# A nanobody against the helical face and loop of a Gemmobacter ATP-binding protein

The most distinctive residue of this site was a phenylalanine set among glycines in a loop, beside helices that mixed leucines with acidic side chains. The target was an ATP-binding protein from Gemmobacter, possibly a single domain of it, and the binder was a nanobody. All structures here were modelled, so every effect on binding is a prediction, not a measurement.

Target sequence: MVFERSHFRADPVSVRAALQRFEQGSVLGPLGADHRDCVLLVLAEVLNNVAEHAYAGDAGPVAVALRLRGRSIEARVVDRGGVAPALGIGRACDPLALPEGGFGTGLIRTLASGICQESRMGCNILQFRMDVDNVA

Starting nanobody: EVQLQESGGGLVQAGGSLRLSCAASGSISGVLMIGWYRQAPGKQREVVAVIFRGGITKYVDSVKGRFTISRDNAKNTVYLQMNSLKPEDTAVYYCNVAGRSGYRLSEWGKGTLVTVSS

Backbone model:
């Protein structure tokens, strides 16, 4: 079982740096390029949403954990923002706050499975899985 | 920044076929993902099909088996072959790309209208 986690501030520079570290990290680095790119794209969409919305424009903390389990990447993203756009899970509010006609929620739902979002104890938690059948 | 121009839309009878083209102003060989999206009147824009730089494709369930996304890096063009069209496929179709520098979609273009009549 391979896993990796990172904690950083939810601002665009830190998000980009974290994605680069995951790209070369122990979980995503060994994947075939397309599967790695797919995971990074979904992560980027999630993390950029946190950076833009969860802290009302301020940079707050975010944690990401990735795990390779069999032929799937399991991901968990946690923030402590006051704005909790939801995918309709738990005490979910409106759908994930992406621009109308935007890319995010539809793409996440098309590319990922097992999507679970909840807010508890001052944290917003998003979990999802992505199949990586062609792991090199 | 890559600029995109959609073309190939039109009016077609149910059961017919169309091929949409997405011409890029620059090289698409290095982008992470190129996709086709559609927006029917009064509905949210939804993903239809995506292709990654190594050739992996993904499709929304409603078009699997009927639509095929492909790319020609030498022509900086992505295609959406749409077969067995249904009235429900009527929408404005858009293409967009996601690059490595921001992991974000570019700006949306005007799209190309596809109308499928019964």
């Amino acid at each position: 079982m391979v896993f990796e986690r990172s904690h950083f501030r939810a601002d665009p520079v830190s998000v980009r740096a974290a994605l680069q570290r995951f790209e070369q990290g122990s979980v995503l680095g060994p994947l075939g390029a397309d599967h790695r790119d797919c995971v990074l794209l979904v992560l980027a969409e999630v993390l950029n949403n946190v950076a833009e919305h969860a802290y009302a424009g301020d940079a707050g903390p975010v944690a990401v954990a990735l795990r390779l389990r069999g032929r799937s990447i399991e991901a968990r993203v946690v923030d402590r923002g006051g704005v909790a756009p939801a995918l309709g899970i738990g005490r979910a509010c409106d759908p994930l706050a992406l621009p109308e006609g935007g890319f995010g929620t539809g793409l996440i739902r098309t590319l990922a499975s097992g999507i679970c979002q909840e807010s508890r104890m001052g944290c917003n938690i998003l979990q999802f899985r992505m199949d990586v059948d062609n792991v090199a | 920044e890559v600029q995109l121009q959609e073309s190939g839309g039109g009016l077609v009878q149910a059961g017919g076929s169309l091929r949409l083209s997405c011409a890029a102003s620059g090289s698409i060989s290095g982008v992470l993902m190129i996709g086709w999206y559609r927006q029917a009147p009064g509905k949210q824009r939804e993903v239809v099909a995506v292709i990654f730089r190594g050739g992996i494709t993904k499709y929304v369930d409603s078009v699997k088996g009927r639509f095929t996304i492909s790319r020609d890096n030498a022509k900086n063009t992505v295609y959406l072959q749409m077969n067995s069209l249904k009235p429900e496929d009527t929408a404005v179709y858009y293409c967009n790309v996601a690059g490595r520098s921001g992991y974000r979609l570019s700006e949306w273009g005007k799209g190309t209208l596809v109308t499928v009549s019964s």

Numbering runs sequentially along each chain, without an antibody scheme. Each mutant was built on, and compared with, the best design so far, called the working design.

At the start, the nanobody's CDR2 lay along the target helix bearing Asp34, Asp37, Cys38 and Leu41. CDR3 reached the target's Arg16, Leu19 and Glu23, as well as the loop phenylalanine, Phe103. From the framework, Tyr37 also met that ring, and Val47 rested on the target's Gly106, Leu107 and Thr110.

## Asp37 and the nonpolar surfaces

The first mutant changed leucine 32 to phenylalanine in CDR1 and underperformed the starting design in silico. The ring lay against the target's Asp37, as the leucine had, while binder Phe52 lost its packing on Asp34. The extra bulk found no new partner and may have disturbed CDR2.

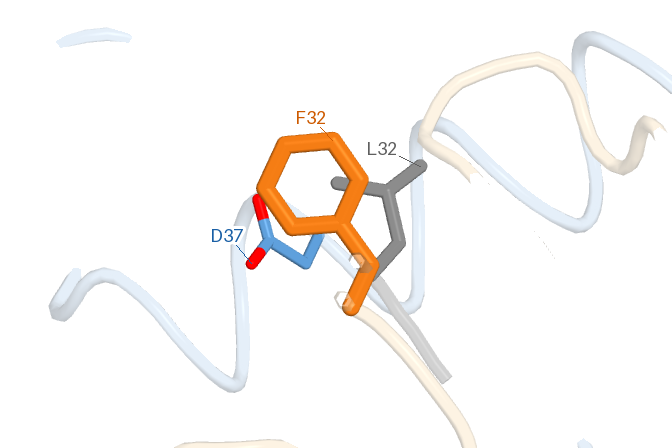
Leucine 32 to phenylalanine beside target Asp37, with the old side chain in gray, the new one in orange and target residues in blue. Dashes in these pictures mark polar contacts in a single prediction; some don't hold up in repeat predictions, and the text doesn't count them.

Pairing leucine 32 to phenylalanine with tyrosine 103 to arginine in CDR3 also underperformed. Binder Tyr103 had covered the target's Leu19, Leu40 and Ala44, whereas arginine made no lasting contact, although binder Ser101 gained a backbone hydrogen bond to target Asn48. A charged group seemed ill suited to that nonpolar patch, but the mutation at 32 was already unfavorable alone, so arginine's share was uncertain.

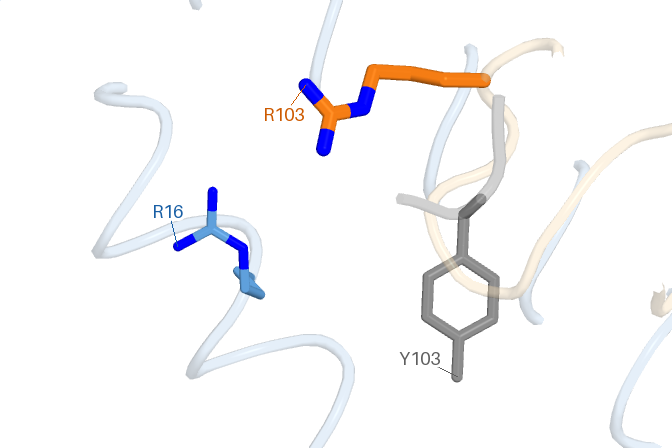
Tyrosine 103 to arginine near target Arg16, with the old binder laid onto the new pose.

A mutant combining valine 50 to alanine in CDR2 with leucine 105 to aspartate in CDR3 underperformed in silico. Val50 had only grazed the target's Leu107 and Leu111, and alanine grazed just Leu107. Aspartate gave up the leucine's packing on target Phe103, plausibly because a carboxylate is a poor partner for an aromatic face. The binder also shifted, and its Gly55 and Ile56 lost their backbone hydrogen bonds to target Asp34.

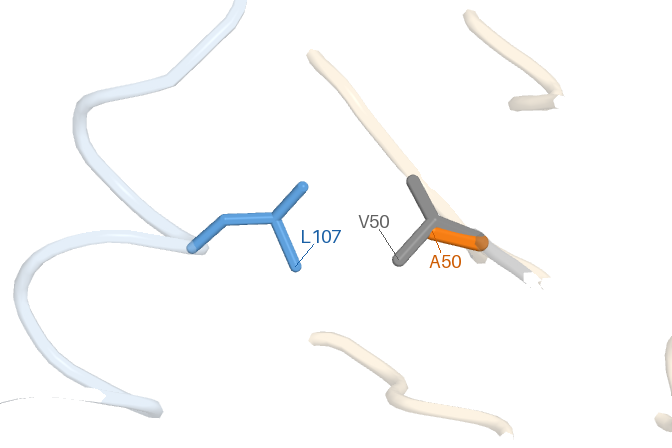
Valine 50 to alanine near target Leu107, with the old binder laid onto the new pose.

## CDR2 along the Asp34 helix

With phenylalanine 52 to tryptophan, the nanobody underperformed by a wide margin. Phe52 had been seated among the target's Asp34, Asp37, Cys38 and Leu41, but the mutant could not be placed on the target with confidence. The larger ring may have been harder to accommodate, though so uncertain a model could not establish a clash.

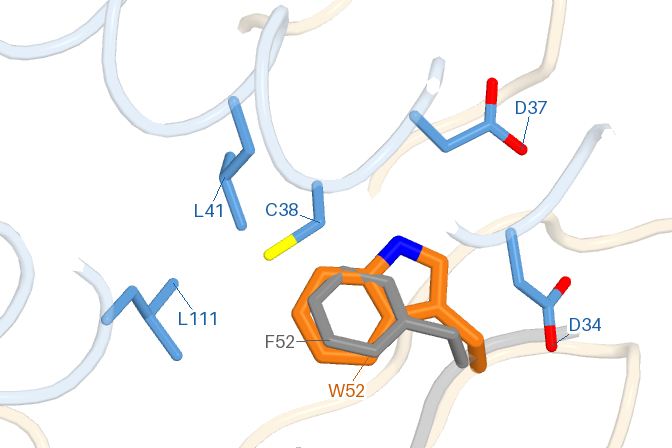
Phenylalanine 52 to tryptophan with target Asp34, Asp37, Cys38, Leu41 and Leu111.

Glycine 55 to asparagine performed about level with the working design and was not kept. The hydrogen bond to target Asp34 survived, as might be expected for one made by the backbone. Elsewhere, binder Tyr37 lost its packing on target Phe103.

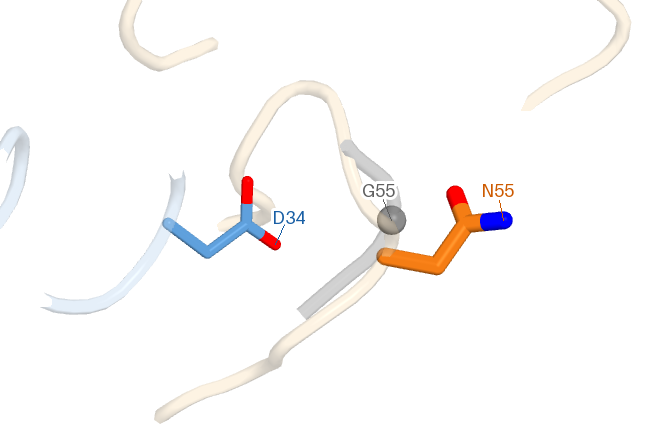
Glycine 55 to asparagine beside target Asp34.

## CDR3 from Phe103 to Glu23

Changing leucine 105 to proline outperformed the starting design in silico, and this mutant became the working design. Proline packed on target Phe103 as leucine had, and binder Arg53 gained a backbone hydrogen bond to target Asp34. Proline offers a nonpolar surface while restricting the backbone, so it may have steadied CDR3 against the aromatic ring.

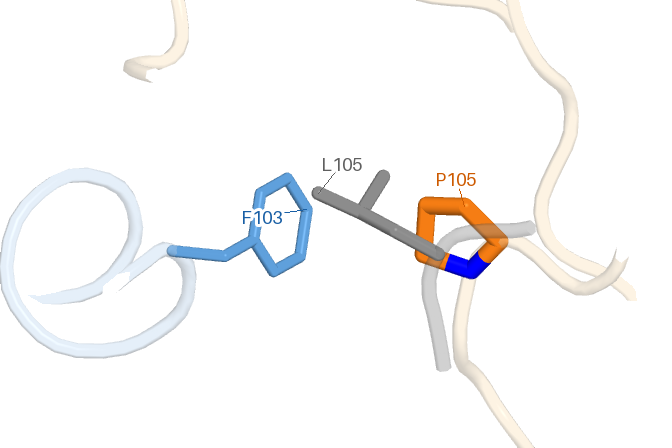
Leucine 105 to proline against target Phe103.

Arginine 100 to isoleucine, together with arginine 104 to tyrosine, underperformed the new working design heavily. Binder Arg100 had formed a salt bridge with target Glu23, and Arg104 had formed one with Glu52 while packing on Asn48. Isoleucine settled on the target's Leu19 instead, and tyrosine held no steady contact. Losing charge pairing at both ends was the likely cost, though the mutations could not be separated.

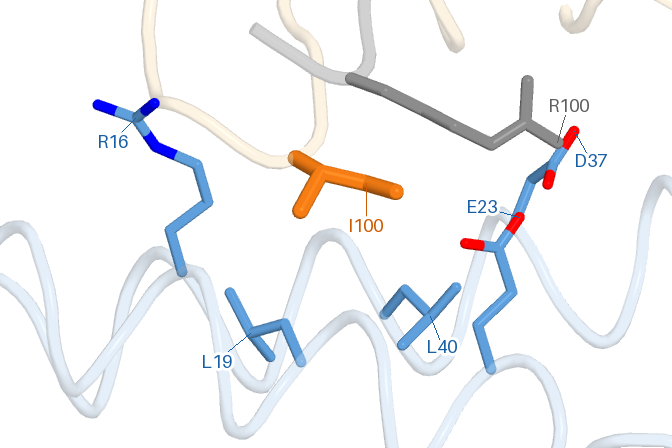
Arginine 100 to isoleucine with target Arg16, Leu19, Glu23, Asp37 and Leu40.

Tyrosine 103 to phenylalanine, which removed only a hydroxyl, underperformed in silico. The ring still touched the target's Leu19, Leu41 and Ala44 but left Leu40. Backbone hydrogen bonds from binder Ser101 to target Arg16 and from binder Arg53 to target Asp34 also disappeared. The hydroxyl may have helped position the loop in this design, although no hydrogen bond of its own was evident.

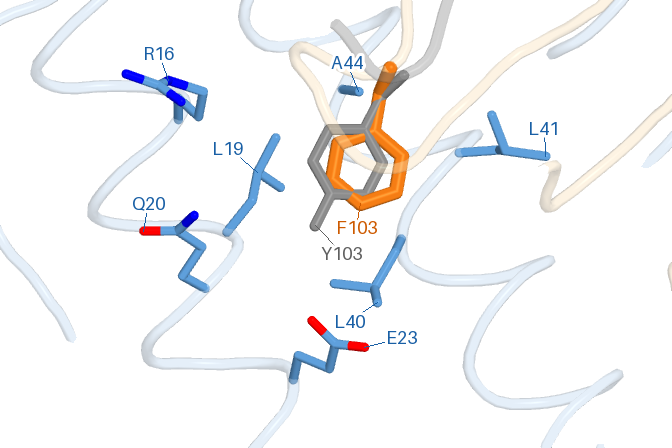
Tyrosine 103 to phenylalanine among target Leu19, Leu40, Leu41 and Ala44.

The mutant carrying glycine 55 to serine and arginine 100 to serine underperformed badly. Ser55 kept the backbone bond to target Asp34, but Ser100 made no steady contact, and the Glu23 salt bridge went, along with binder Ser101's bond to target Arg16. Because position 55 had tolerated asparagine, the missing arginine was the likelier cause.

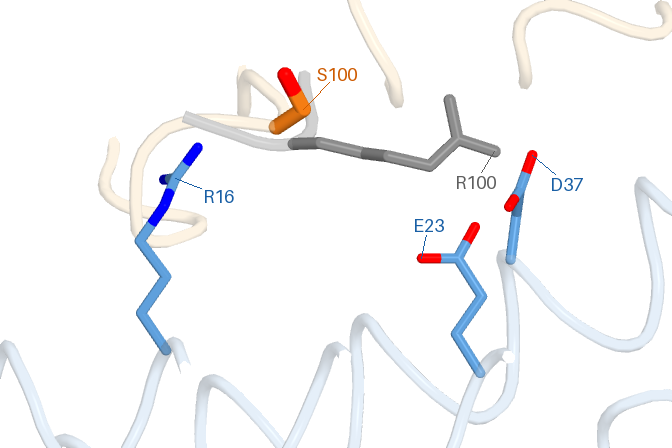
Arginine 100 to serine near target Arg16, Glu23 and Asp37.

Phenylalanine 52 to glycine with arginine 100 to leucine likewise underperformed severely. Glycine vacated the ring's seat on the Asp34 helix, leucine traded target Glu23 for Leu19, and the binder moved. As with isoleucine, nonpolar contact at 100 did not appear to replace the salt bridge, but losing Phe52 could have explained much of the drop.

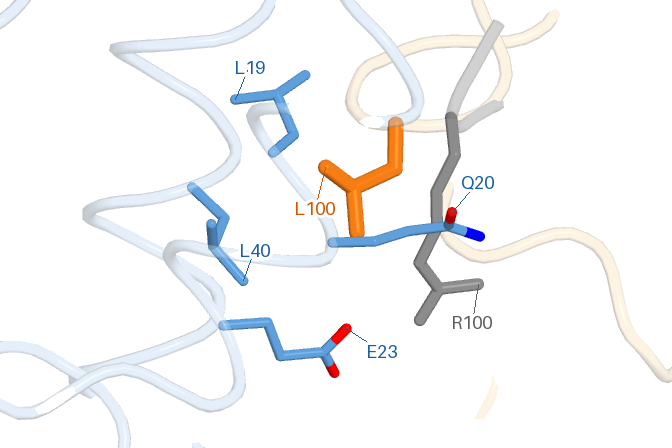
Arginine 100 to leucine near target Leu19 and Glu23, with the old binder laid onto the new pose.

## The surfaces around Cys38 and Leu41

Isoleucine 56 to leucine and lysine 58 to phenylalanine, both in CDR2, together outperformed the working design in silico and were carried forward. Leu56 preserved the backbone bond to target Asp34 and the packing on Asp34 and His35. Lys58 had lain against target Leu111, and phenylalanine reached Cys38 as well. An aromatic ring probably suited that nonpolar surface better than lysine did, although neither mutation was tested alone.

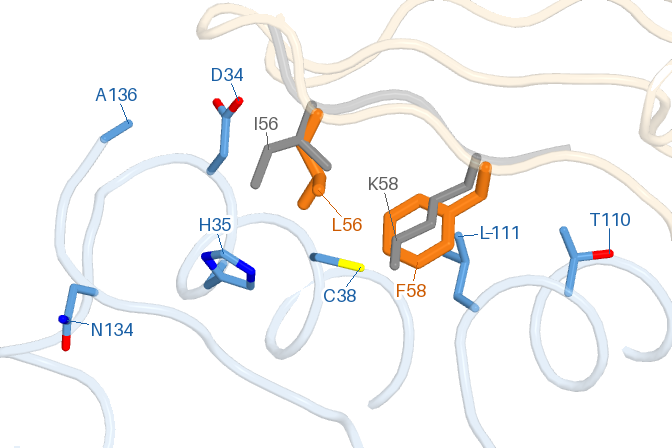
Isoleucine 56 to leucine and lysine 58 to phenylalanine with target Asp34, His35, Cys38 and Leu111.

On this background, tyrosine 103 to phenylalanine roughly matched the working design and was not adopted. The ring left the target's Leu19, Leu40, Leu41 and Ala44 for its Phe103 and Leu107, while binder Pro105 lost contact with target Phe103. The new packing may have offset the losses. The same mutation had been unfavorable earlier, so its cost seemed to depend on the rest of the binder.

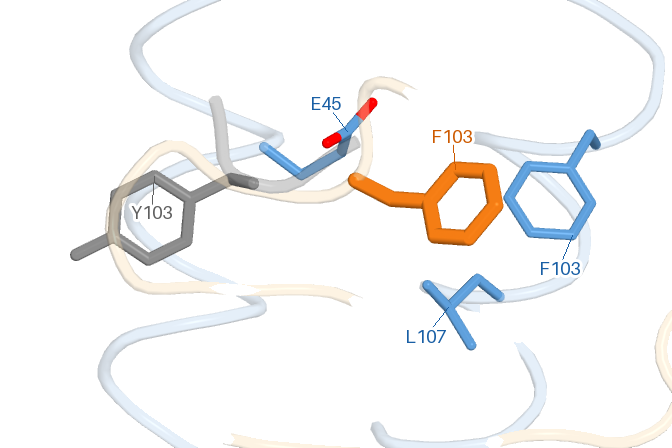
Tyrosine 103 to phenylalanine near target Glu45, Phe103 and Leu107, with the old binder laid onto the new pose.

The mutant with leucine 32 to valine in CDR1 and glycine 99 to threonine in CDR3 outperformed the working design and replaced it. Valine still packed on target Asp37, and position 99 had no steady target contact before or after. The differences lay nearby: binder Met33 and Ala98 gained packing on target Phe103, and binder Tyr103 left Leu19 and gained a hydrogen bond to Asp37. The pair may have reshaped the loops, but the contacts did not reveal which mutation mattered.

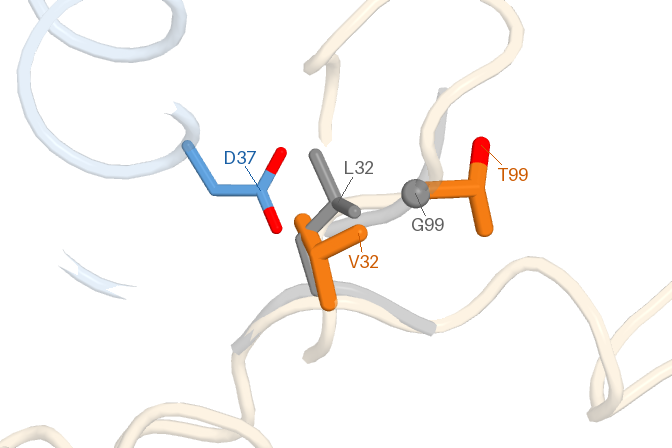
Leucine 32 to valine and glycine 99 to threonine, shown with target Asp37.

Arginine 53 to serine in CDR2 made little difference in silico and was left out. Although Arg53 had begun in a salt bridge with target Asp37, by now it only brushed Asp34, as did serine. Its charge appeared dispensable in this design.

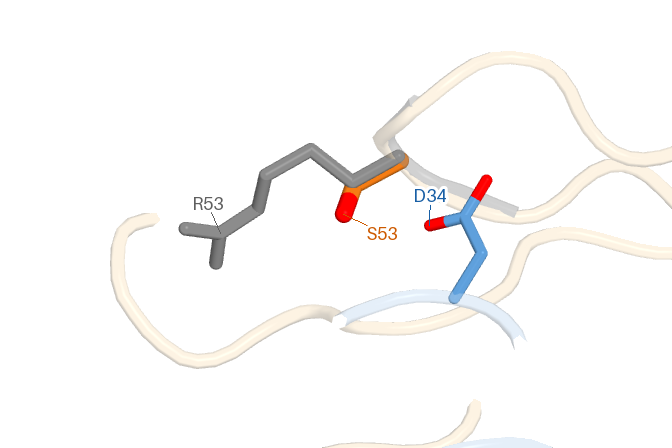
Arginine 53 to serine near target Asp34.

Phenylalanine 52 to tryptophan, combined with arginine 104 to phenylalanine, underperformed the working design. This time tryptophan kept the contacts of Phe52, so the position could physically hold it. Binder Phe104 spread over the target's Leu41, Glu45, Gly102, Phe103 and Leu107, but abandoned the Glu52 salt bridge, the Asn48 packing and a hydrogen bond to the backbone of target Glu100. Binder Met33 lost its hold on Leu41 and Phe103. Broader packing seemed not to repay these losses, though tryptophan may have contributed.

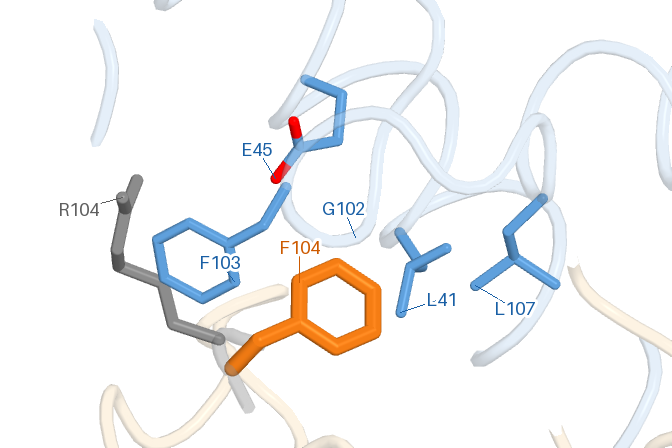
Arginine 104 to phenylalanine among target Leu41, Glu45, Gly102, Phe103 and Leu107, with the old binder laid onto the new pose.

## The interface as a whole

The best design carried leucine 32 to valine, isoleucine 56 to leucine, lysine 58 to phenylalanine, glycine 99 to threonine and leucine 105 to proline. It far outperformed the starting nanobody in silico, and its interface was modelled with confidence.

Final nanobody: EVQLQESGGGLVQAGGSLRLSCAASGSISGVVMIGWYRQAPGKQREVVAVIFRGGLTFYVDSVKGRFTISRDNAKNTVYLQMNSLKPEDTAVYYCNVATRSGYRPSEWGKGTLVTVSS

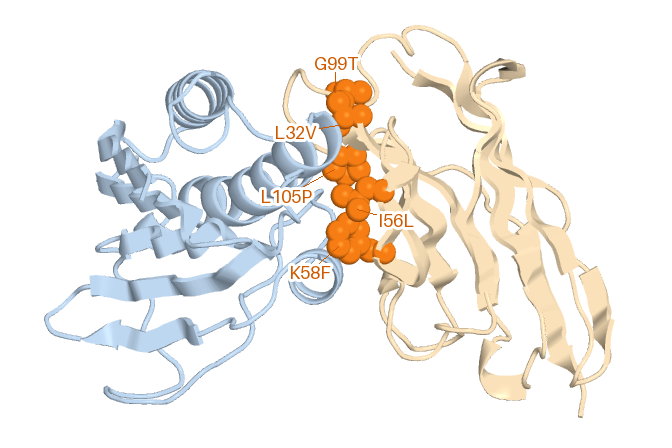
The whole final complex, with the target in pale blue, the binder in pale orange and side chains that differ from the start as orange spheres.

The predictions favored nonpolar cover for the target's Phe103, supplied by binder Met33, Tyr37, Ala98 and Pro105. Along the Asp34 helix, they favored phenylalanine at binder position 52 and backbone hydrogen bonds from positions 54 to 56. The preferred design also had a compact valine at 32, phenylalanine at 58 over target Cys38 and Leu111, and tyrosine at 103 packing on Leu40, Leu41 and Ala44 while bonding to Asp37.

The target's Glu23 and Glu52 appeared to want positive partners, namely binder Arg100 and Arg104. Every mutant lacking either arginine underperformed, though each also carried another mutation. The predictions further argued against phenylalanine at 32, tryptophan or glycine at 52, and charged side chains at 103 or 105, with the glycine and the charges judged only in combinations.